The target here is a heme NO-binding domain-containing protein from Sphingomonadales, and this is its sequence, perhaps one domain of the whole: MKGFIFSELLLFMEEKQSALFVEEVIAAADLPNDAAFSRIGAYPTAYALLLVSAASKLSGIPAAALCEEFGTFLFGRFVVLYPDIMASYASAESMLEHVRGHIHEDMKVLYPDATPPEVTATSEDGDCIVEYRSHRPLAHIAFGLIRGCLEHFGDNRKIEWISRSESGDAATFRIAG

The binder is a 77-residue minibinder, three helices and a short tail, and we start from this version: MTEEEKIAKDKAFLKELLPEMEEELKNPELSKKNREALKRQIKIAKKLLKNASSKGENGYELFKRIIITDRFYGYDN

Now the site. On the target, it takes in the first few residues, Met1 to Ile5, the loop from Arg39 to Thr45, two helical stretches around Phe78 to Ser88 and His102 to Leu110, and the loops near Tyr111 to Pro117 and Ser134 to Arg136. So it mixes greasy surface with charges of both signs. On the binder, helix 1 sends Glu16 and Glu20 to the target's Arg39, helix 2 lies near the target's Leu110 and Tyr111, and helix 3 and the tail supply most of the remaining contacts.

Keep one thing in mind throughout: everything here is computed, the structures and the verdicts alike, and each verdict comes from scoring a predicted complex, not from a binding experiment. Each design changes the current lead, and replaces it only if it is predicted to do better.

## Design 1: D76E

Our first edit is D76E, in the binder's tail. Predicted binding affinity following D76E turns out lower, so the starting design stays the current lead. Asp76 is busy: its side chain hydrogen-bonds to the target's Thr45 and to the backbone of Met1 and Thr45, forms a salt bridge with Arg136, and rests against Pro44. Glu76 holds none of these steadily. The charge is the same and only the length differs, so this spot probably suits the shorter acid.

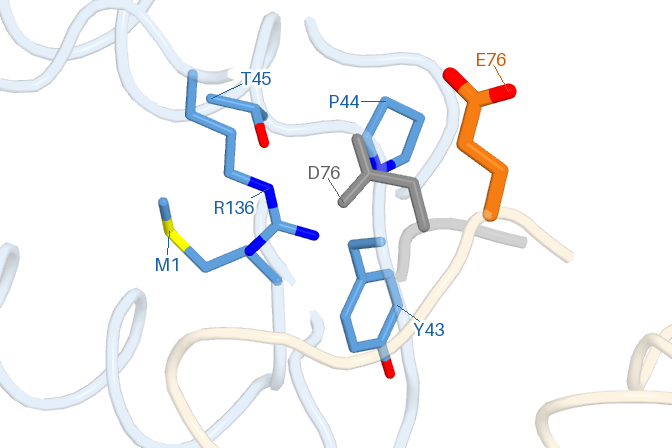
D76E, with the old side chain in gray, the new one in orange, and the target's Met1, Tyr43, Pro44, Thr45 and Arg136 in blue. Throughout, dashed lines are the polar contacts of just the one model drawn; the description keeps to bonds found in a majority of the models.

## Design 2: F72Q

Next comes F72Q, near the end of helix 3. What F72Q produces, where the target is concerned, is much weaker predicted binding, and the lead does not change. Phe72 sits against the target's Ile5, Leu74 and Phe78, while its backbone hydrogen-bonds to Arg136. With Gln72 the model cannot place the binder with confidence, so there are no new contacts to read. A likely reason is polarity: glutamine brings an amide to a greasy patch.

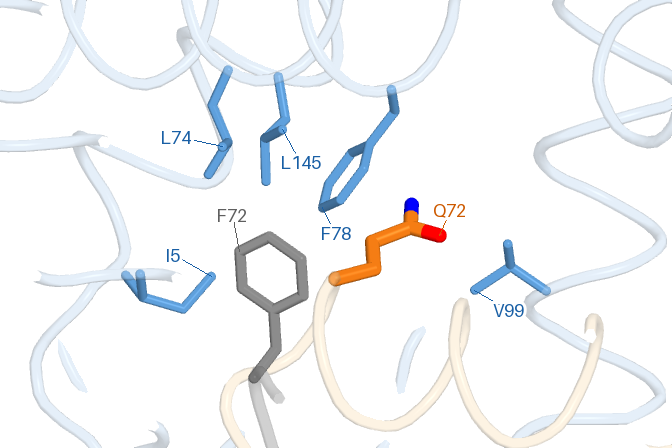
F72Q, laid onto the earlier design's pose, with the target's Ile5, Leu74, Phe78, Val99 and Leu145.

## Design 3: R40A and Y75W

Two edits arrive together here, R40A in helix 2 and Y75W in the tail. The double variant is predicted to engage the target less strongly than the current lead does, so it is set aside. Arg40 hydrogen-bonds to the backbone of the target's Leu110 and lies along Leu110 and Pro112; Ala40 makes no steady contact. Tyr75 rests on the target's Tyr111 and Ala114, whereas Trp75 lands among Ile5, Tyr132, Leu138, Ile141, Ala142 and Leu145. The whole pose shifts, and the binder's Lys64 loses its salt bridge with the target's Asp84. Alanine is too small to replace what arginine does, but the pair can't tell us which edit costs more.

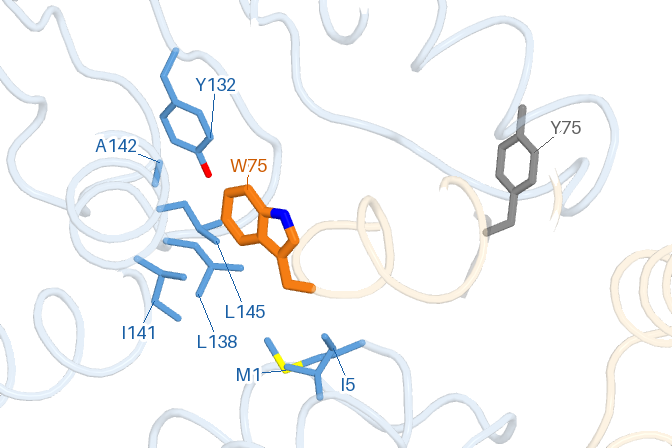
Y75W, with the old binder laid onto the new pose, and the target's Met1, Ile5, Tyr132, Leu138, Ile141, Ala142 and Leu145.

## Design 4: F72I

We return to position 72, this time with F72I. Predicted binding affinity following F72I turns out higher, and this design becomes the current lead. What's curious is that Ile72 touches less: it keeps Phe78 on the target but gives up Ile5, Leu74 and the backbone hydrogen bond to Arg136. Elsewhere, the binder's Leu17 now meets the target's Ile40, and Asn34 hydrogen-bonds to Lys2. The contacts don't fully explain the gain. Isoleucine does at least stay nonpolar, which may be why it avoids glutamine's fate.

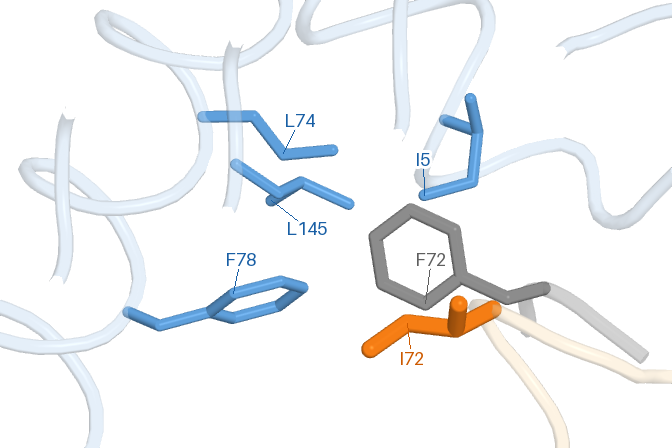
F72I, with the target's Ile5, Leu74, Phe78 and Leu145.

## Design 5: Y73F

One position along helix 3, the edit is Y73F. What Y73F produces, where the target is concerned, is tighter predicted binding, and it is carried forward as the new lead. Tyr73 sits against the target's Ile103, Met107 and Pro117. Phe73 keeps all three and adds Ser134. The only listed loss is the salt bridge between the binder's Lys64 and the target's Asp84. Tyrosine's hydroxyl has no hydrogen bond to the target in the model, so dropping it probably costs little in such nonpolar company.

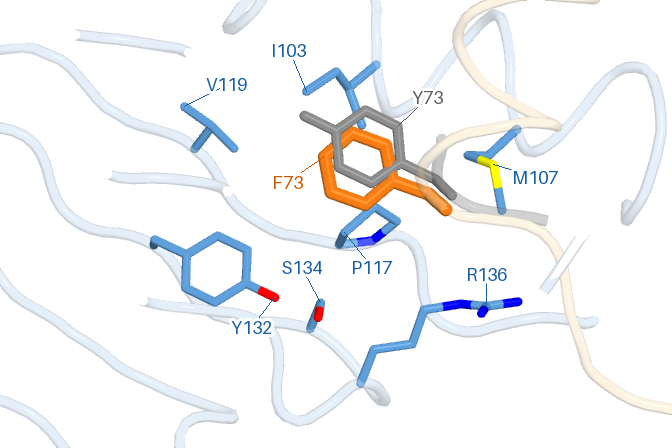
Y73F, with the target's Ile103, Met107, Pro117, Val119, Tyr132, Ser134 and Arg136.

## Design 6: R65Y and D70E

Now a pair within helix 3, R65Y and D70E. The double variant is predicted to engage the target far less strongly than the current lead does, and the lead stands. Arg65 forms a salt bridge with the target's Asp106, hydrogen-bonds to His102, and also lies against His98. Asp70 pairs with the target's Lys2 and hydrogen-bonds to Tyr111. For the new pair the model settles on no trustworthy placement. Tyrosine gives up a positive charge that faces an acid, while glutamate keeps its charge but is longer. Either could hurt, and this design can't separate them.

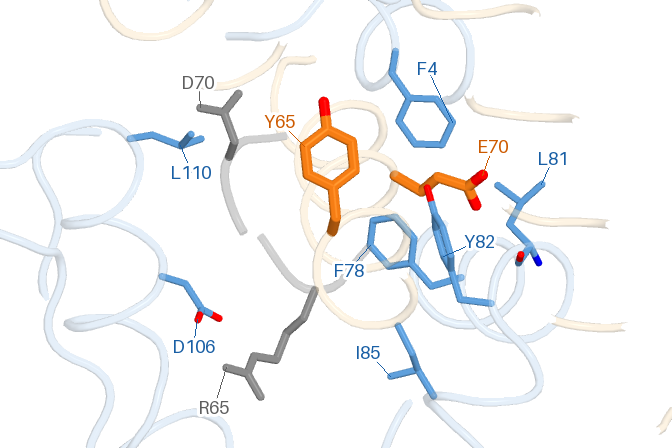
R65Y and D70E, laid onto the earlier design's pose, with the target's Phe4, Phe78, Leu81, Tyr82, Ile85, Asp106 and Leu110.

## Design 7: N58K and I66L

Another pair in helix 3: N58K and I66L. Predicted binding affinity following N58K and I66L turns out higher, and both edits go into the new lead. Position 58 has no steady target contact before or after. Leu66 meets the same three target residues as Ile66 did: Asp106, Val109 and Leu110. Nearby, the binder's Arg65 gains a salt bridge with the target's Glu105 and Thr69 reaches Ile103, while Asn34 loses its hydrogen bonds to Lys2 and Tyr111. The new salt bridge may help, but the contacts don't say which edit deserves the credit.

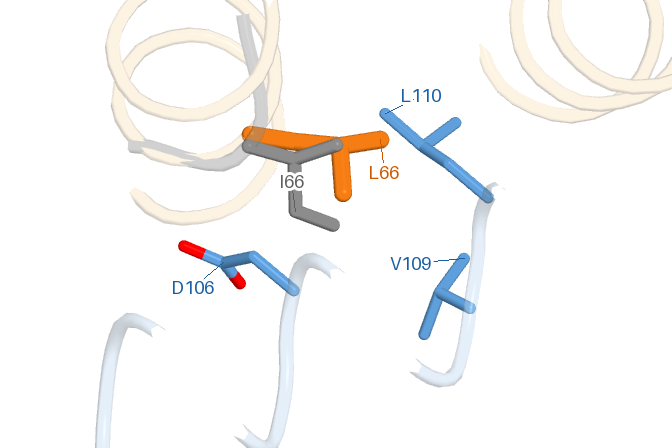
I66L, with the target's Asp106, Val109 and Leu110.

## Design 8: I67R

The next edit is I67R, right beside that position. What I67R produces, where the target is concerned, is much weaker predicted binding, so the lead holds. Yet Ile67 is only grazing the target's Tyr82, and Arg67 only grazes Ile40. Asn34 on the binder even regains a hydrogen bond to Tyr111, while Phe73 loses Ser134. Changes this small don't account for such a large drop. Swapping a greasy residue for a charged one may upset the binder itself, though the contacts can't show that.

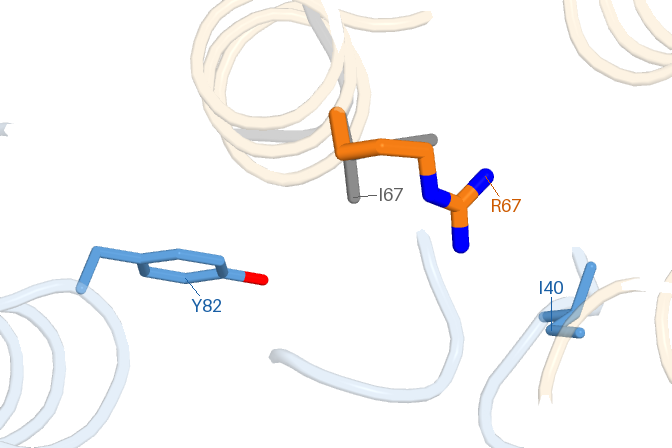
I67R, with the target's Ile40 and Tyr82.

## Design 9: K15R and R71F

Here we have K15R in helix 1 and R71F in helix 3. The double variant is predicted to engage the target about as strongly as the current lead does, and the lead is kept. Position 15 makes no steady target contact with either residue. Arg71 lies along the target's Lys2, Phe4 and Ile5 and hydrogen-bonds to Tyr82, but it also sits near Arg39, a like charge. Phe71 keeps the first three, and loses both the hydrogen bond and the charge clash. Those two losses may roughly cancel.

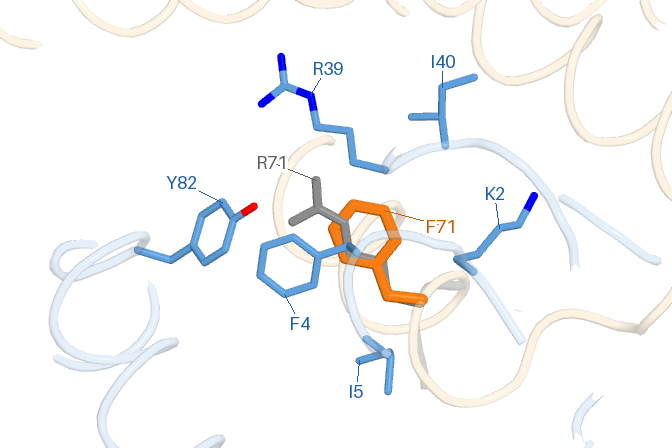
R71F, with the target's Lys2, Phe4, Ile5, Arg39, Ile40 and Tyr82.

## Design 10: I72M and N77E

Position 72 comes up again, with I72M, alongside N77E at the very end of the tail. Predicted binding affinity following I72M and N77E turns out much lower, and neither edit is kept. Met72 actually gains contacts: it holds the target's Phe78, adds Leu145, and its backbone hydrogen-bonds to Arg136. Asn77 hydrogen-bonds to the backbone of the target's Ala42, and Glu77 finds nothing steady. The binder's Phe73 also loses Met107. The lost tail contact may contribute, but it looks small beside the drop, and the two edits remain tangled.

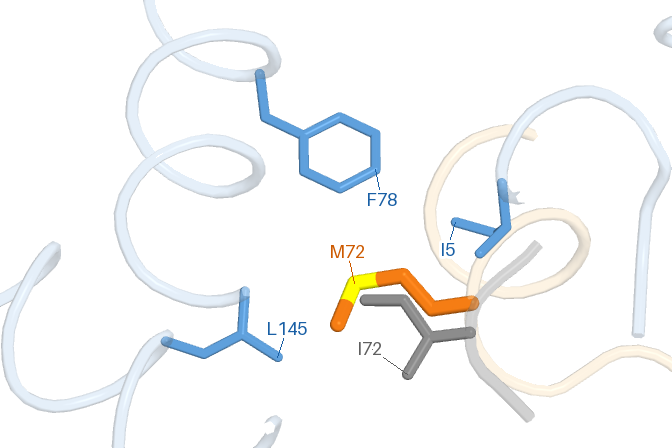
I72M, with the target's Ile5, Phe78 and Leu145.

## Design 11: L66K

Back to position 66, with L66K on its own. What L66K produces, where the target is concerned, is much weaker predicted binding, and the lead stays put. Leu66 nestles against the target's Val109 and Leu110, with Asp106 alongside. With Lys66, the model has no confidence in where the binder goes. You might hope that lysine would pair with Asp106, but burying its charge against greasy neighbors probably costs more.

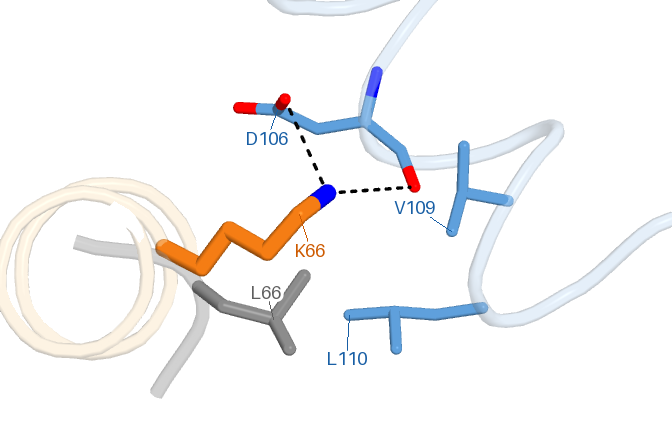
L66K, laid out with the target's Asp106, Val109 and Leu110.

## Design 12: F73E

F73E puts an acid at position 73. The F73E variant is predicted to engage the target less strongly than the current lead does, so Phe73 remains. Phe73 touches the target's Ile103, Met107, Pro117 and Ser134, and its backbone hydrogen-bonds to His135. Glu73 keeps Met107 and Pro117 and gains a hydrogen bond to Ser134, but loses Ile103 and the backbone bond. Hydrogen bonds also appear elsewhere, from the binder's Asn34 and Tyr75. They don't make up the difference, perhaps because a charge is poorly suited to this mostly nonpolar pocket.

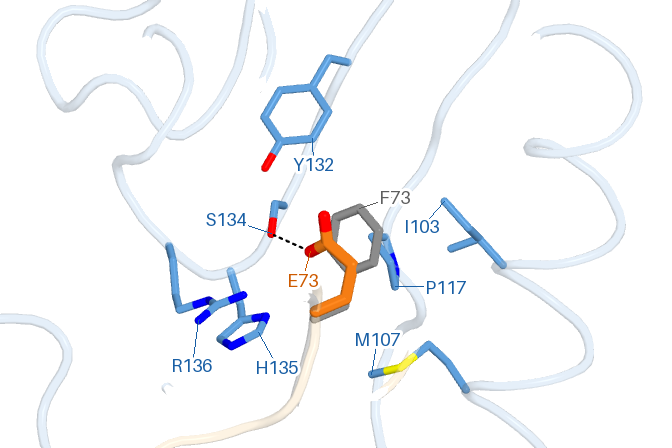
F73E, with the target's Ile103, Met107, Pro117, Tyr132, Ser134, His135 and Arg136.

## Design 13: I68L and R71F

R71F returns, now with I68L, both in helix 3. Predicted binding affinity following I68L and R71F turns out about unchanged, and the lead carries on as it is. Leu68 meets the target's Phe78 and Tyr82, just as Ile68 does; the two side chains are equal in size and equally greasy. Phe71 again keeps Lys2 and Phe4, this time with Ile40 in place of Ile5, and again gives up the hydrogen bond to Tyr82 along with the nearness to Arg39. The same trade-off as before may be at work.

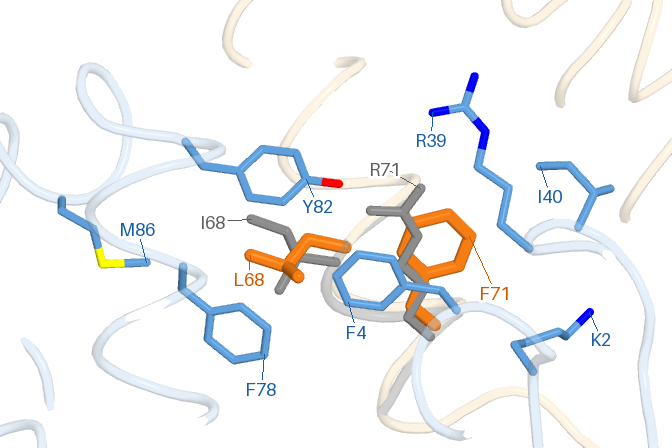
I68L and R71F, with the target's Lys2, Phe4, Arg39, Ile40, Phe78, Tyr82 and Met86.

## Design 14: D70V

D70V tests position 70 by itself. What D70V produces, where the target is concerned, is much weaker predicted binding, and Asp70 stays. Asp70 forms a salt bridge with the target's Lys2, hydrogen-bonds to Tyr111, and rests against Tyr111 and Leu110. Valine can offer neither the charge nor the hydrogen bond, which is the likely trouble, and the model finds no placement it trusts.

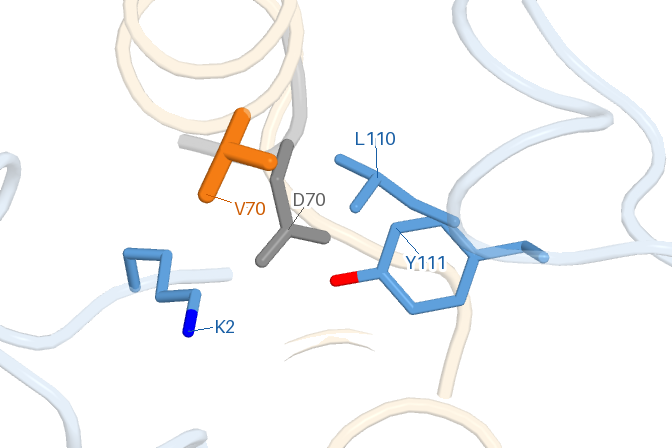
D70V, with the target's Lys2, Leu110 and Tyr111.

## Design 15: R65E

R65E reverses the charge at position 65. The R65E variant is predicted to engage the target less strongly than the current lead does, and Arg65 is retained. Arg65 forms salt bridges with the target's Glu105 and Asp106 and hydrogen-bonds to His102. Glu65 still hydrogen-bonds to His102 and picks up Ile85, but both salt bridges are gone. An acid facing two acids is probably the problem.

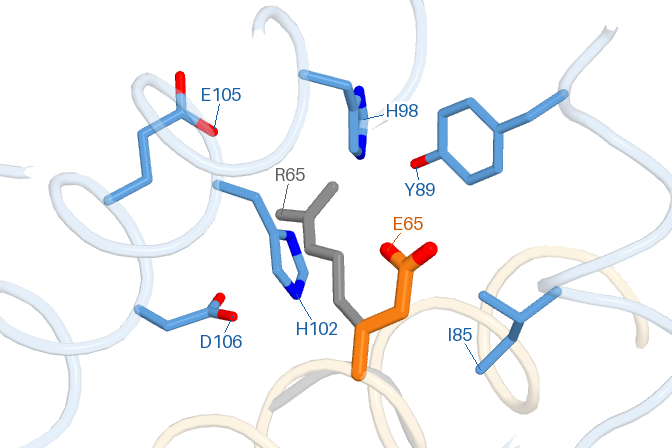
R65E, with the target's Ile85, Tyr89, His98, His102, Glu105 and Asp106.

## Where we end up

The best design overall is therefore the lead from N58K and I66L, which also carries F72I and Y73F, and it is predicted to bind far better than the starting design: MTEEEKIAKDKAFLKELLPEMEEELKNPELSKKNREALKRQIKIAKKLLKNASSKGEKGYELFKRLIITDRIFGYDN

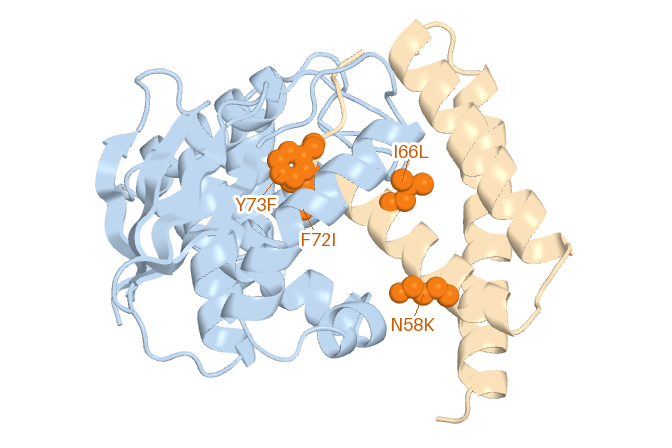
The whole final complex, with the target in pale blue, the binder in pale orange, and the side chains that differ from the start shown as orange spheres.

## What this target wants

So what do the predictions favor? Above all, a helix 3 that puts greasy and charged residues each in their proper place. Position 73 favors phenylalanine, with tyrosine behind it and glutamate a poor choice. Position 72 favors isoleucine over phenylalanine, and glutamine does badly; methionine is unsettled, since it was only tried with N77E. Position 66 wants a nonpolar side chain, not lysine. Whether leucine truly beats isoleucine there is open, because N58K came with it. At position 68, isoleucine and leucine look interchangeable.

The charges matter just as much. Position 65 favors arginine, facing the target's Glu105 and Asp106, and an acid there is best avoided. Position 70 favors aspartate, facing Lys2 and Tyr111; valine fares badly, and glutamate remains unresolved because it was only tried beside R65Y. In the tail, position 76 favors aspartate over the longer glutamate.

Position 71 is more forgiving: arginine and phenylalanine come out about even, though phenylalanine was always paired with another edit. Position 67 is a warning, since arginine does badly there even though the residue hardly meets the target. Arg40, Tyr75 and Asn77 all make contacts worth keeping for now, but their edits came in pairs, so their separate worth is unknown. And helix 1's acids, Glu16 and Glu20, reach the target's Arg39 in the model, but no design here tests them.